Target, a transcriptional regulator with an XRE-family HTH domain, from Solirubrobacterales: MPGRSRHHLDLGEAIRARRRDLGISQEALADRIGIDRTYLSGIERGERNPSYTNLLRIASALRVPFSELQAAAEARSAQKRA

Starting design, a nanobody whose residues are numbered sequentially along the chain: QVQLVESGGGLVQAGGSLRLSCAASRSVLGLLVVGWYRQAPGKQRELVADISTRGRTIYADSVKGRFTIARDNAKNTAYLQMNSLKPEDTAVYYCNAYIEFHPQEELWGQGTQVTVSS

Structure prediction before any mutation:
Amino acid sequence: MPGRSRHHLDLGEAIRARRRDLGISQEALADRIGIDRTYLSGIERGERNPSYTNLLRIASALRVPFSELQAAAEARSAQKRA
Amino acid sequence: QVQLVESGGGLVQAGGSLRLSCAASRSVLGLLVVGWYRQAPGKQRELVADISTRGRTIYADSVKGRFTIARDNAKNTAYLQMNSLKPEDTAVYYCNAYIEFHPQEELWGQGTQVTVSS
Repeated sequence: MPGRSRHHLDLGEAIRARRRDLGISQEALADRIGIDRTYLSGIERGERNPSYTNLLRIASALRVPFSELQAAAEARSAQKRA
Repeated sequence: QVQLVESGGGLVQAGGSLRLSCAASRSVLGLLVVGWYRQAPGKQRELVADISTRGRTIYADSVKGRFTIARDNAKNTAYLQMNSLKPEDTAVYYCNAYIEFHPQEELWGQGTQVTVSS
């Protein structure tokens, strides 16, 4: 079902932030990992529940282990509750 | 132990072209994601382009349409063709390679200077 939980929102924002830090477009990242740009856009907005395999591919293309993206997402969640 | 050696840098006038090469010291390049980063004085190192083991590429927005990355696994070498060079492309260019899904297991070359004069 569509992802709209806090977890999906925070993870999507962490992905978007890392992608923007590398200076690459959604289209470039989506093409690299073999998914539609619209689907990636949905992941970044927290509207999709991507497979674990796609999350690993995203993390690899963003040059970080997935654990780092998850940690960034958790830090965002903790900041918002403060 | 695998080493990456860059070549092909130099001085070129704006609008010109250069081709950078990155050769690995062992025949393992086909197992690695290979790419190029660059660092201009006073700036952070930035991704220029990379190419996956399956041949899928990423280009930074600033170079898309002007630069082309390719790999030749038989020669254990990756190439960066840089066309329509601009003064803002001036930087030290570093070859980088890493094991897919293990990006912390990476190798860096020593860098090659590219200088684009106006």

Everything below is computed, not measured: the structures are modelled, and each outcome is a prediction of binding taken from a model's score for the interface.

## Trial 1: Ile58 to Trp

Q: Position 58 lies in CDR2 of the binder. How does the mutation Ile58 to Trp compare with the starting design, which is the first working design?

A: It comes out behind in the prediction, so Ile58 stays. Ile58 sits against the target's Ile24 and Arg32. With Trp58 the model doesn't settle on a trustworthy placement, so no new contacts can be read. A likely reason is size: Trp is much bulkier than Ile and may not fit the same space.

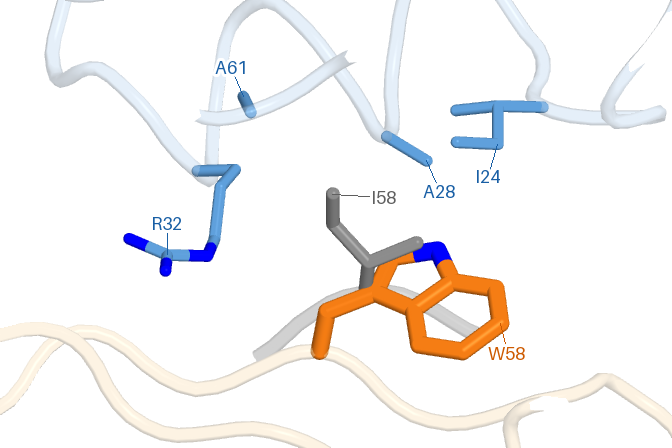
Close-up of Ile58 to Trp, with the old side chain in gray, the new one in orange and the target's Ile24, Ala28, Arg32 and Ala61 in blue. Here and below, any dashes link polar atoms that lie close in one sampled model; the description keeps to bonds found in a majority of the models.

## Trial 2: Ser52 to Gln

Q: Ser52 is also in CDR2. What does the mutation Ser52 to Gln do?

A: By the score it is inferior, and the working design keeps Ser52. That small side chain rests on the target's Arg32. The pose with Gln52 is too uncertain to show what replaces this contact. Gln is longer than Ser but brings no charge to offer Arg32, which may be why the extra length doesn't pay.

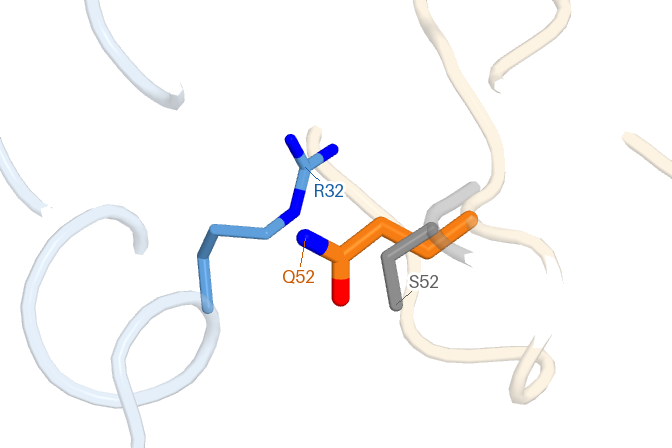
Close-up of Ser52 to Gln, with the target's Arg32.

## Trial 3: positions 50, 96 and 101

Q: Three mutations arrive together: Asp50 to Trp in CDR2, and Asn96 to His and Phe101 to Tyr in CDR3. Where does the trio rank?

A: Behind the working design, which is unchanged. Asp50 forms a salt bridge with the target's Arg32, and Asn96 hydrogen-bonds to Arg63. Phe101 lies against Leu56 and Arg57, while its backbone hydrogen-bonds to Ser60. No reliable pose emerges for the variant. Trp50 cannot supply the negative charge that pairs with Arg32, a plausible part of the loss, but the trial doesn't separate the three.

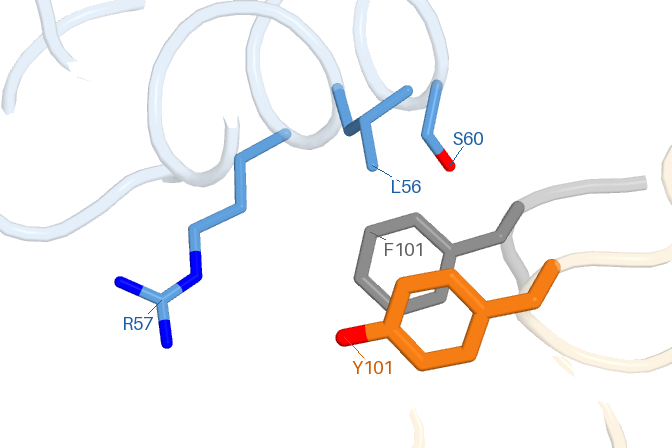
Close-up of Phe101 to Tyr, laid onto the earlier design's pose, with the target's Leu56, Arg57 and Ser60.

## Trial 4: positions 50, 58 and 100

Q: Now Asp50 to Tyr and Ile58 to Asp, both in CDR2, are combined with Glu100 to Ile in CDR3. Is the result ahead or behind?

A: Behind, and none of the three is kept. Asp50 holds the salt bridge to the target's Arg32, Ile58 covers Ile24 and Arg32, and Glu100 has only a marginal contact with Ser60. The variant's own contacts can't be read with confidence. One inference is that Tyr50 gives up a charge where Arg32 wants one, but the loss can't be shared out among the mutations.

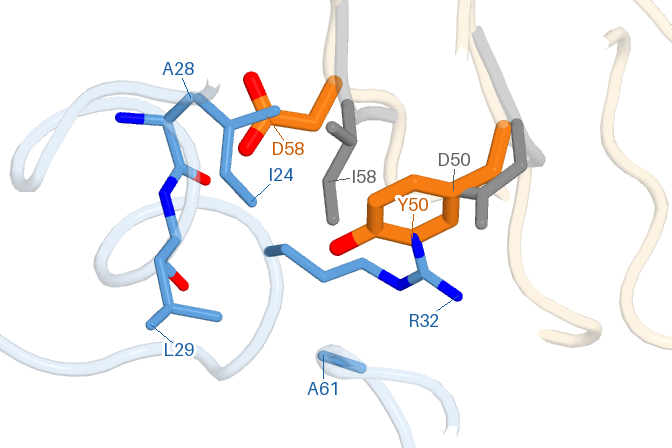
Close-up of Asp50 to Tyr and Ile58 to Asp, laid onto the earlier design's pose, with the target's Ile24, Ala28, Leu29, Arg32 and Ala61.

## Trial 5: Ser52 to Glu

Q: Position 52 again, this time with an acid: Ser52 to Glu. What changes?

A: Very little; the two designs are level in the prediction, and the working design retains Ser52. Both side chains rest on the target's Arg32. Glu's negative charge suits an arginine neighbor, which may offset the cost of a longer side chain, yet no salt bridge appears in the model.

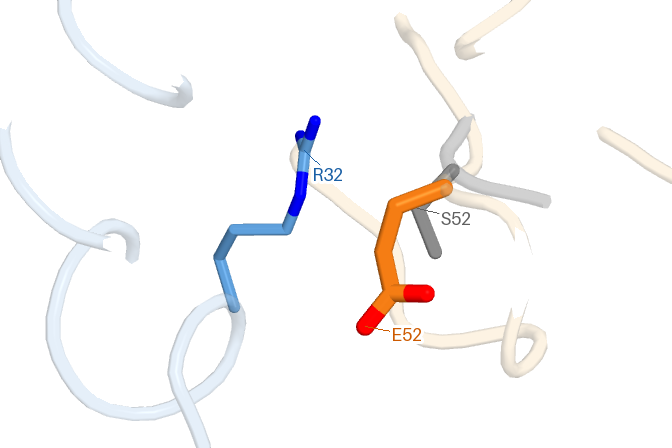
Close-up of Ser52 to Glu, with the target's Arg32.

## Trial 6: Asp50 to Asn

Q: Asp50 to Asn, in CDR2, keeps nearly the same size and shape but removes the negative charge. Does that matter?

A: It does: the variant is inferior by the score, and Asp50 remains. Asp50 makes a salt bridge with the target's Arg32, which neutral Asn cannot do. Because this mutation stands alone, the loss belongs to it, and the missing charge is the natural explanation, although the variant's pose is itself unreliable.

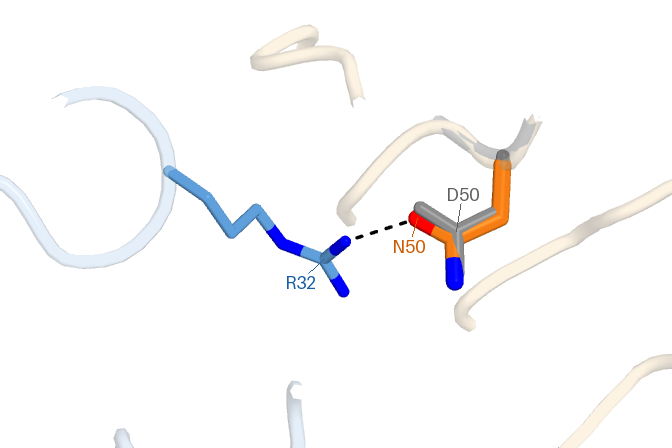
Close-up of Asp50 to Asn, with the target's Arg32.

## Trial 7: positions 50, 52 and 58

Q: Three CDR2 mutations are made at once: Asp50 to Asn, Ser52 to Met and Ile58 to Phe. How do they fare together?

A: They come out behind, leaving the working design as it was. In that design all three residues touch the target's Arg32, Asp50 through its salt bridge, and Ile58 also reaches Ile24. The model gives no dependable arrangement for the replacements. Asp50 to Asn already loses when tried alone, so it probably contributes here; what Met52 and Phe58 add is unresolved.

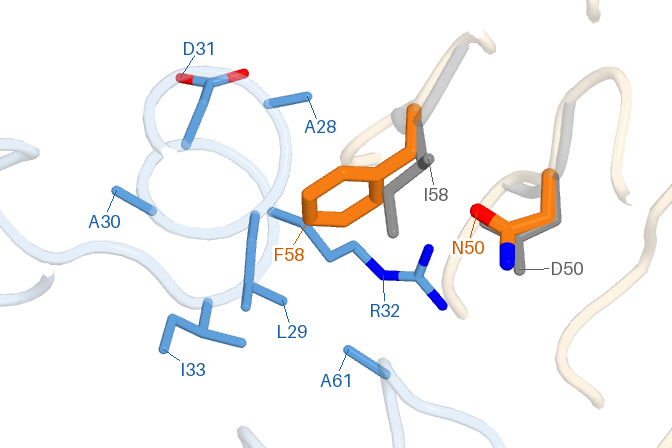
Close-up of Ile58 to Phe and Asp50 to Asn, laid onto the earlier design's pose, with the target's Ala28, Leu29, Ala30, Asp31, Arg32, Ile33 and Ala61.

## Trial 8: positions 58, 59 and 101

Q: Ile58 to Tyr and Tyr59 to Met, in CDR2, join Phe101 to Trp in CDR3. What does the prediction say?

A: It places the trio behind, and the working design stands. Ile58 packs against the target's Ile24 and Arg32, and Phe101 against Leu56 and Arg57, whereas Tyr59 only grazes Ile24 and Ala28. The new side chains have no clear placement. Two of them are larger than those they replace, so crowding is possible, but no single mutation can be blamed.

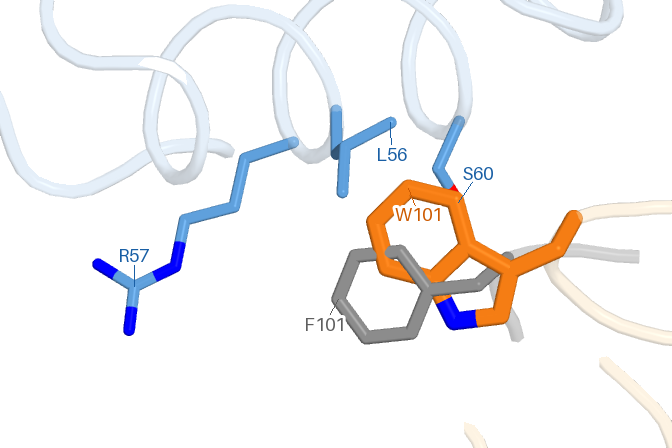
Close-up of Phe101 to Trp, with the target's Leu56, Arg57 and Ser60.

## Trial 9: positions 52, 96 and 101

Q: Ser52 to Arg in CDR2 is combined with Asn96 to Val and Phe101 to Tyr in CDR3. Better or worse?

A: Worse in the prediction, so nothing carries forward. Ser52 touches the target's Arg32, Asn96 hydrogen-bonds to Arg63, and Phe101 covers Leu56 and Arg57. The variant's pose is not firm enough to compare. Arg52 would set positive charge beside Arg32, and Val96 has no polar group to hydrogen-bond with Arg63; either could hurt, and the trial can't say which does.

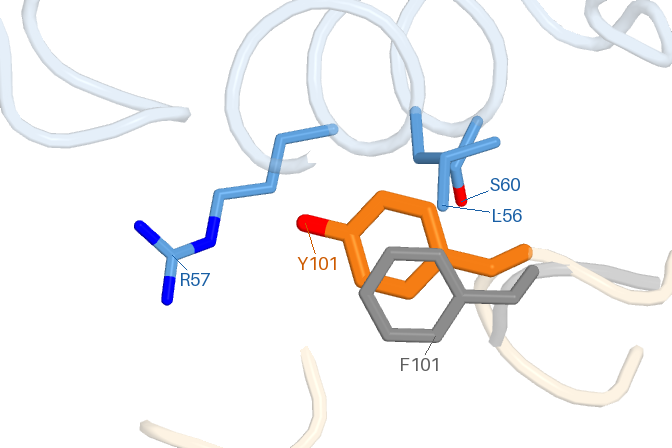
Close-up of Phe101 to Tyr, laid onto the earlier design's pose, with the target's Leu56, Arg57 and Ser60.

## Trial 10: Ile58 to Leu

Q: Ile58 to Leu swaps one aliphatic side chain for another of equal size but different branching. Does so small a change register?

A: Strongly: the variant comes out far ahead and becomes the working design. Leu58 keeps the contacts with the target's Ile24 and Arg32 and adds Ala28, while Ser52 loses its packing on Arg32. The inference is that Leu's shape fills this greasy spot better than Ile's.

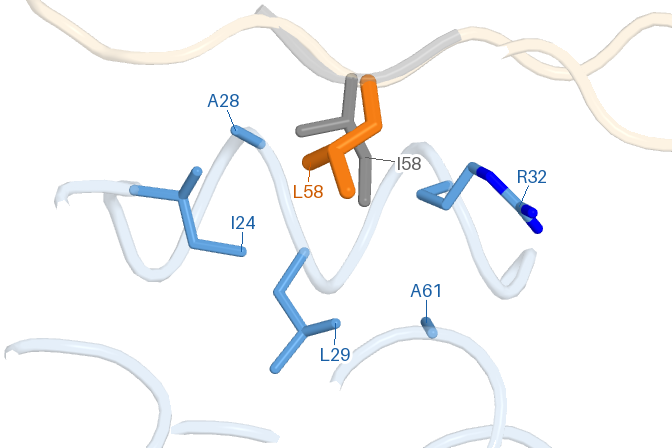
Close-up of Ile58 to Leu, with the target's Ile24, Ala28, Leu29, Arg32 and Ala61.

## Trial 11: Ser52 to Leu

Q: With Leu58 in place, what does Ser52 to Leu do in CDR2?

A: It is inferior by the score, and Ser52 stays. Leu52 does pack on the target's Arg32, which Ser52 now hardly meets, and Phe101 gains packing on Ser60. Against that, the side chain of Tyr98 loses its hydrogen bond to the backbone of Ser60. More contact at position 52 is evidently not enough, perhaps because a greasy side chain offers Arg32 no charge or polarity.

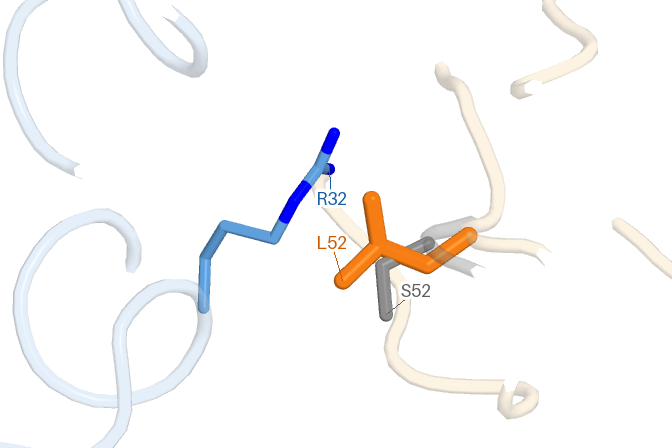
Close-up of Ser52 to Leu, with the target's Arg32.

## Trial 12: Leu58 to Phe

Q: Leu58 to Phe puts an aromatic ring at position 58. How does it rank?

A: Far behind the working design, which keeps Leu58. Leu58 lies against the target's Ile24, Ala28 and Arg32; for Phe58 no placement can be trusted. As with Trp in the first trial, the larger aromatic group is probably too big for this spot.

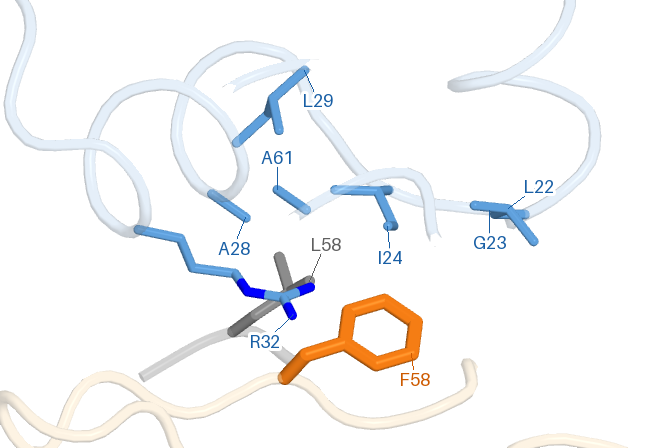
Close-up of Leu58 to Phe, with the target's Leu22, Gly23, Ile24, Ala28, Leu29, Arg32 and Ala61.

## Trial 13: positions 54, 56 and 104

Q: Arg54 to Tyr and Arg56 to Ala, in CDR2, come with Gln104 to Met in CDR3. What follows?

A: A large drop in the prediction; the working design is untouched. Arg54 sits near the target's Arg57, like charge facing like. Arg56 hydrogen-bonds to the backbone of Asp31 and packs on Arg32 and Gly34, and Gln104 packs on Pro65. The variant's pose is unreliable. Ala56 is too short and nonpolar to replace what Arg56 does, a likely contributor, though the trial doesn't isolate it.

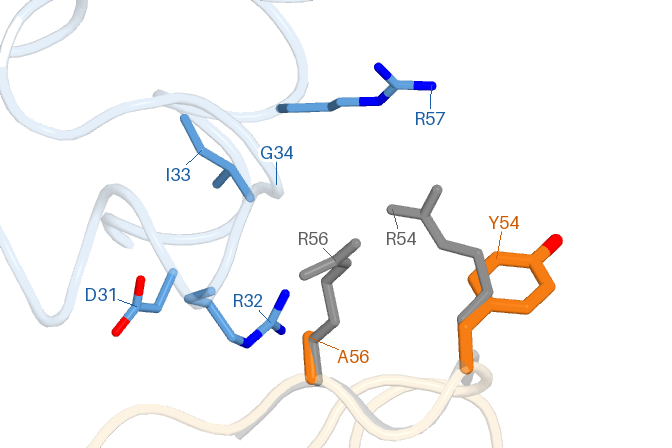
Close-up of Arg56 to Ala and Arg54 to Tyr, laid onto the earlier design's pose, with the target's Asp31, Arg32, Ile33, Gly34 and Arg57.

## Trial 14: Thr57 to Glu

Q: Thr57 to Glu adds a negative charge in CDR2. Does the prediction move?

A: Hardly at all; the pair rank about even, and Thr57 is retained. Both Thr57 and Glu57 have only a slight contact with the target's Arg32, although Ser52 regains its packing there. The new charge makes no salt bridge in the model, which fits the flat result.

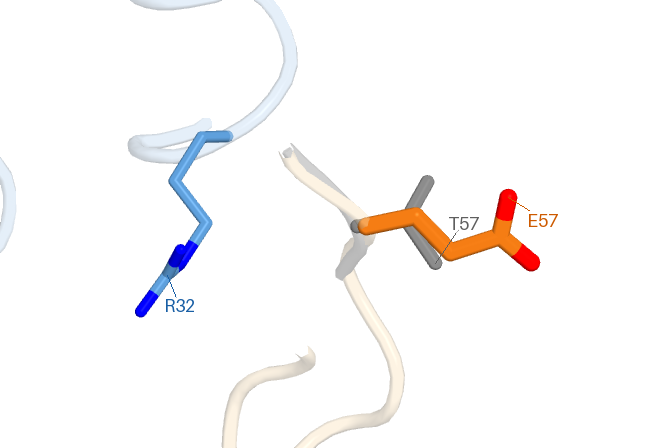
Close-up of Thr57 to Glu, with the target's Arg32.

## Trial 15: Tyr98 to Asp

Q: In CDR3, Tyr98 to Asp replaces a large aromatic side chain with a small acid. Ahead or behind?

A: Far behind, so Tyr98 remains. Its side chain hydrogen-bonds to the backbone of the target's Ser60 and packs on Arg63. Asp98 has no dependable pose. Its charge might seem welcome near Arg63, but it lacks the size and the ring to cover that residue as Tyr does.

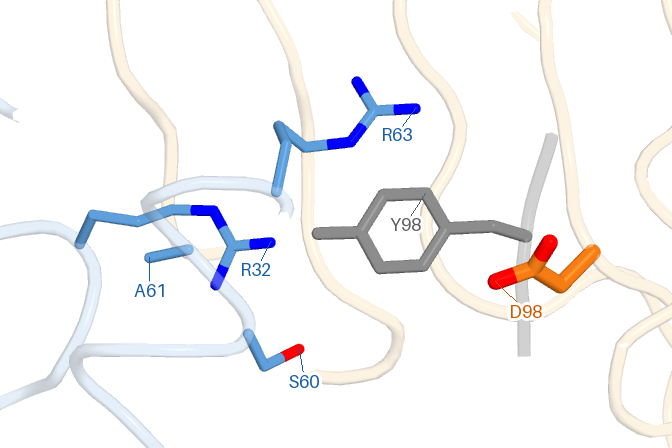
Close-up of Tyr98 to Asp, laid onto the earlier design's pose, with the target's Arg32, Ser60, Ala61 and Arg63.

## Trial 16: Glu100 to Asp

Q: Glu100 to Asp, in CDR3, shortens an acid while keeping its charge. What is the effect?

A: The variant is superior by the score, and Asp100 enters the working design. Glu100 only skims the target's Arg32 and Ser60, whereas Asp100 hydrogen-bonds to Ser60. Elsewhere Asp50 gains a salt bridge with Arg63, Glu106 loses its own with that residue, and Arg54 is no longer close to Arg57. The shorter acid seems to suit Ser60 better, though the surrounding shifts may share in the gain.

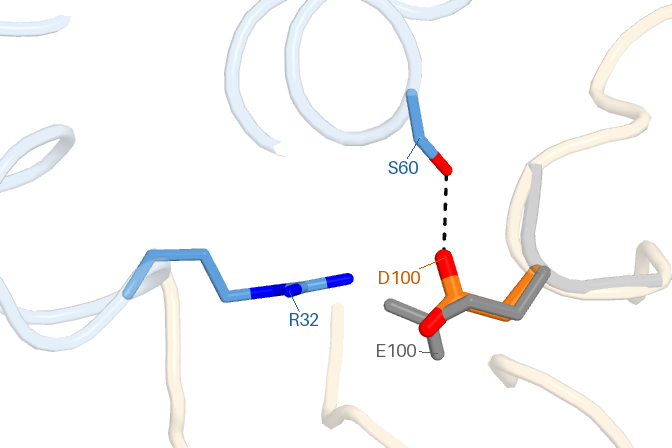
Close-up of Glu100 to Asp, with the target's Arg32 and Ser60.

## Trial 17: positions 52, 59 and 99

Q: Ser52 to Asn and Tyr59 to Glu, in CDR2, are made with Ile99 to Arg in CDR3. How does the set compare?

A: It comes out ahead, and all three mutations are carried forward. Asn52 packs on the target's Arg32, which Ser52 hardly touches. Glu59 meets Ile24 and Ala28 as lightly as Tyr59 does, and position 99 has no lasting contact before or after. Framework Leu47 gains packing on Arg63, while Leu58 loses Ala28. Asn52 shows the clearest new contact of its own, but the gain belongs to the set.

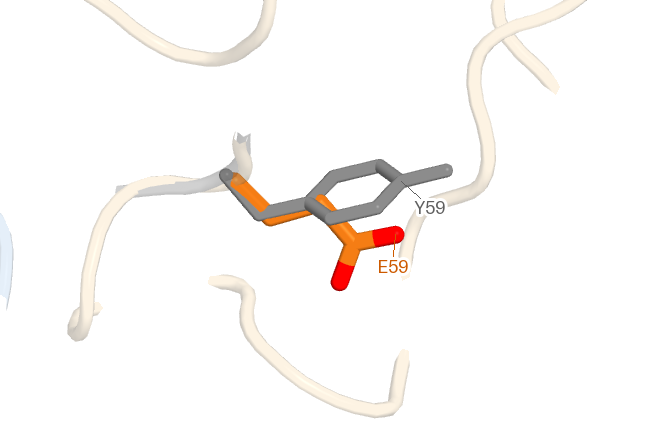
Close-up of Tyr59 to Glu, where no target residue is close enough to be drawn.

## Trial 18: positions 30, 57 and 106

Q: One mutation falls in each CDR: Gly30 to Ser in CDR1, Thr57 to Trp in CDR2 and Glu106 to Gln in CDR3. What is the verdict?

A: Superior by the score, and the working design takes on all three. The contacts explain little directly: position 30 has no steady contact, and positions 57 and 106 touch the target's Arg32 and Arg63 only lightly, before and after. Nearby, Leu58 regains Ala28 and Asp61 packs on Gly23, while Gln104 loses Pro65. Which mutation matters is unknown.

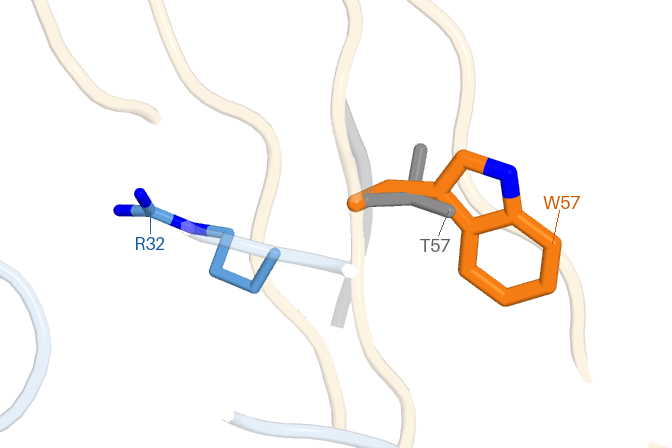
Close-up of Thr57 to Trp, with the target's Arg32.

## Trial 19: Asn52 to Gly

Q: Asn52 to Gly strips the side chain from position 52. What does that cost?

A: Next to nothing in the prediction; the two rank about the same, and Asn52 stays. Asn52's side chain hydrogen-bonds to the backbone of the target's Arg32 and packs on that residue. Gly52 barely meets it, and Arg54 again comes near Arg57. These contacts apparently add little to the score, so they are weak evidence that Asn52 drives the gain in trial 17.

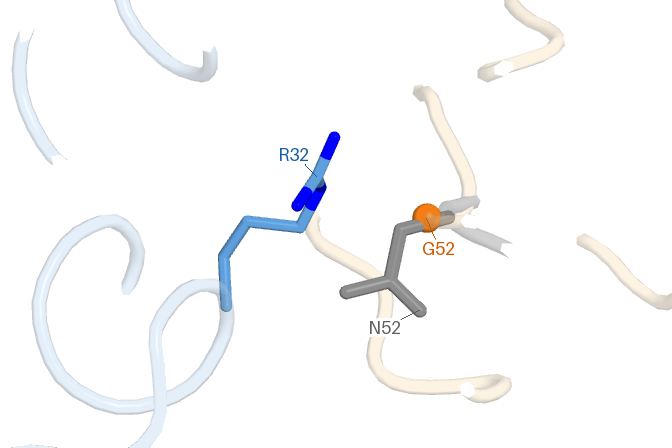
Close-up of Asn52 to Gly, with the target's Arg32.

## What this target wants from a binder

The best design overall is the one standing after trial 18, and it ranks far ahead of the start in the prediction: QVQLVESGGGLVQAGGSLRLSCAASRSVLSLLVVGWYRQAPGKQRELVADINTRGRWLEADSVKGRFTIARDNAKNTAYLQMNSLKPEDTAVYYCNAYRDFHPQEQLWGQGTQVTVSS

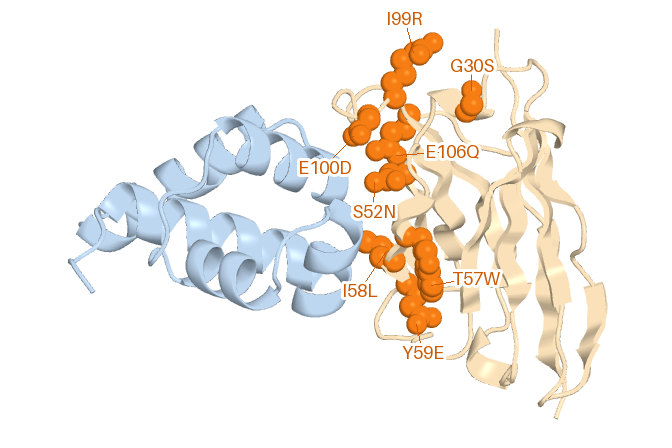
The whole final complex, with the target in pale blue, the binder in pale orange and the side chains that differ from the start as orange spheres.

The predictions favor a binder that answers the target's arginines, above all Arg32 and Arg63. Position 50 needs an acid: Asp50 bridges both in the final model, and even the close mimic Asn falls behind. Position 58 wants a mid-sized aliphatic side chain, with Leu well ahead of Ile against Ile24, Ala28 and Arg32. Trp and Phe each lose there on their own, so bulky aromatics are best avoided.

In CDR3, Tyr98 should stay, since its ring and hydrogen bond serve Arg63 and Ser60 together and Asp is a poor substitute. At position 100 the short acid Asp is favored over Glu, next to Ser60.

Position 52 is more forgiving. Ser and Glu are level, as are Asn and Gly, while Gln and Leu lose; a long uncharged side chain is the thing to avoid.

Other positions are less certain. Asn96, Phe101 and Arg56 make sensible contacts with Arg63, with Leu56 and Arg57, and with Asp31, Arg32 and Gly34, respectively. Their replacements fail only in company, so keeping them is prudent rather than proven. The mutations at 30, 57, 59, 99 and 106 belong to sets that gain, yet none makes a strong contact, and their separate worth remains open.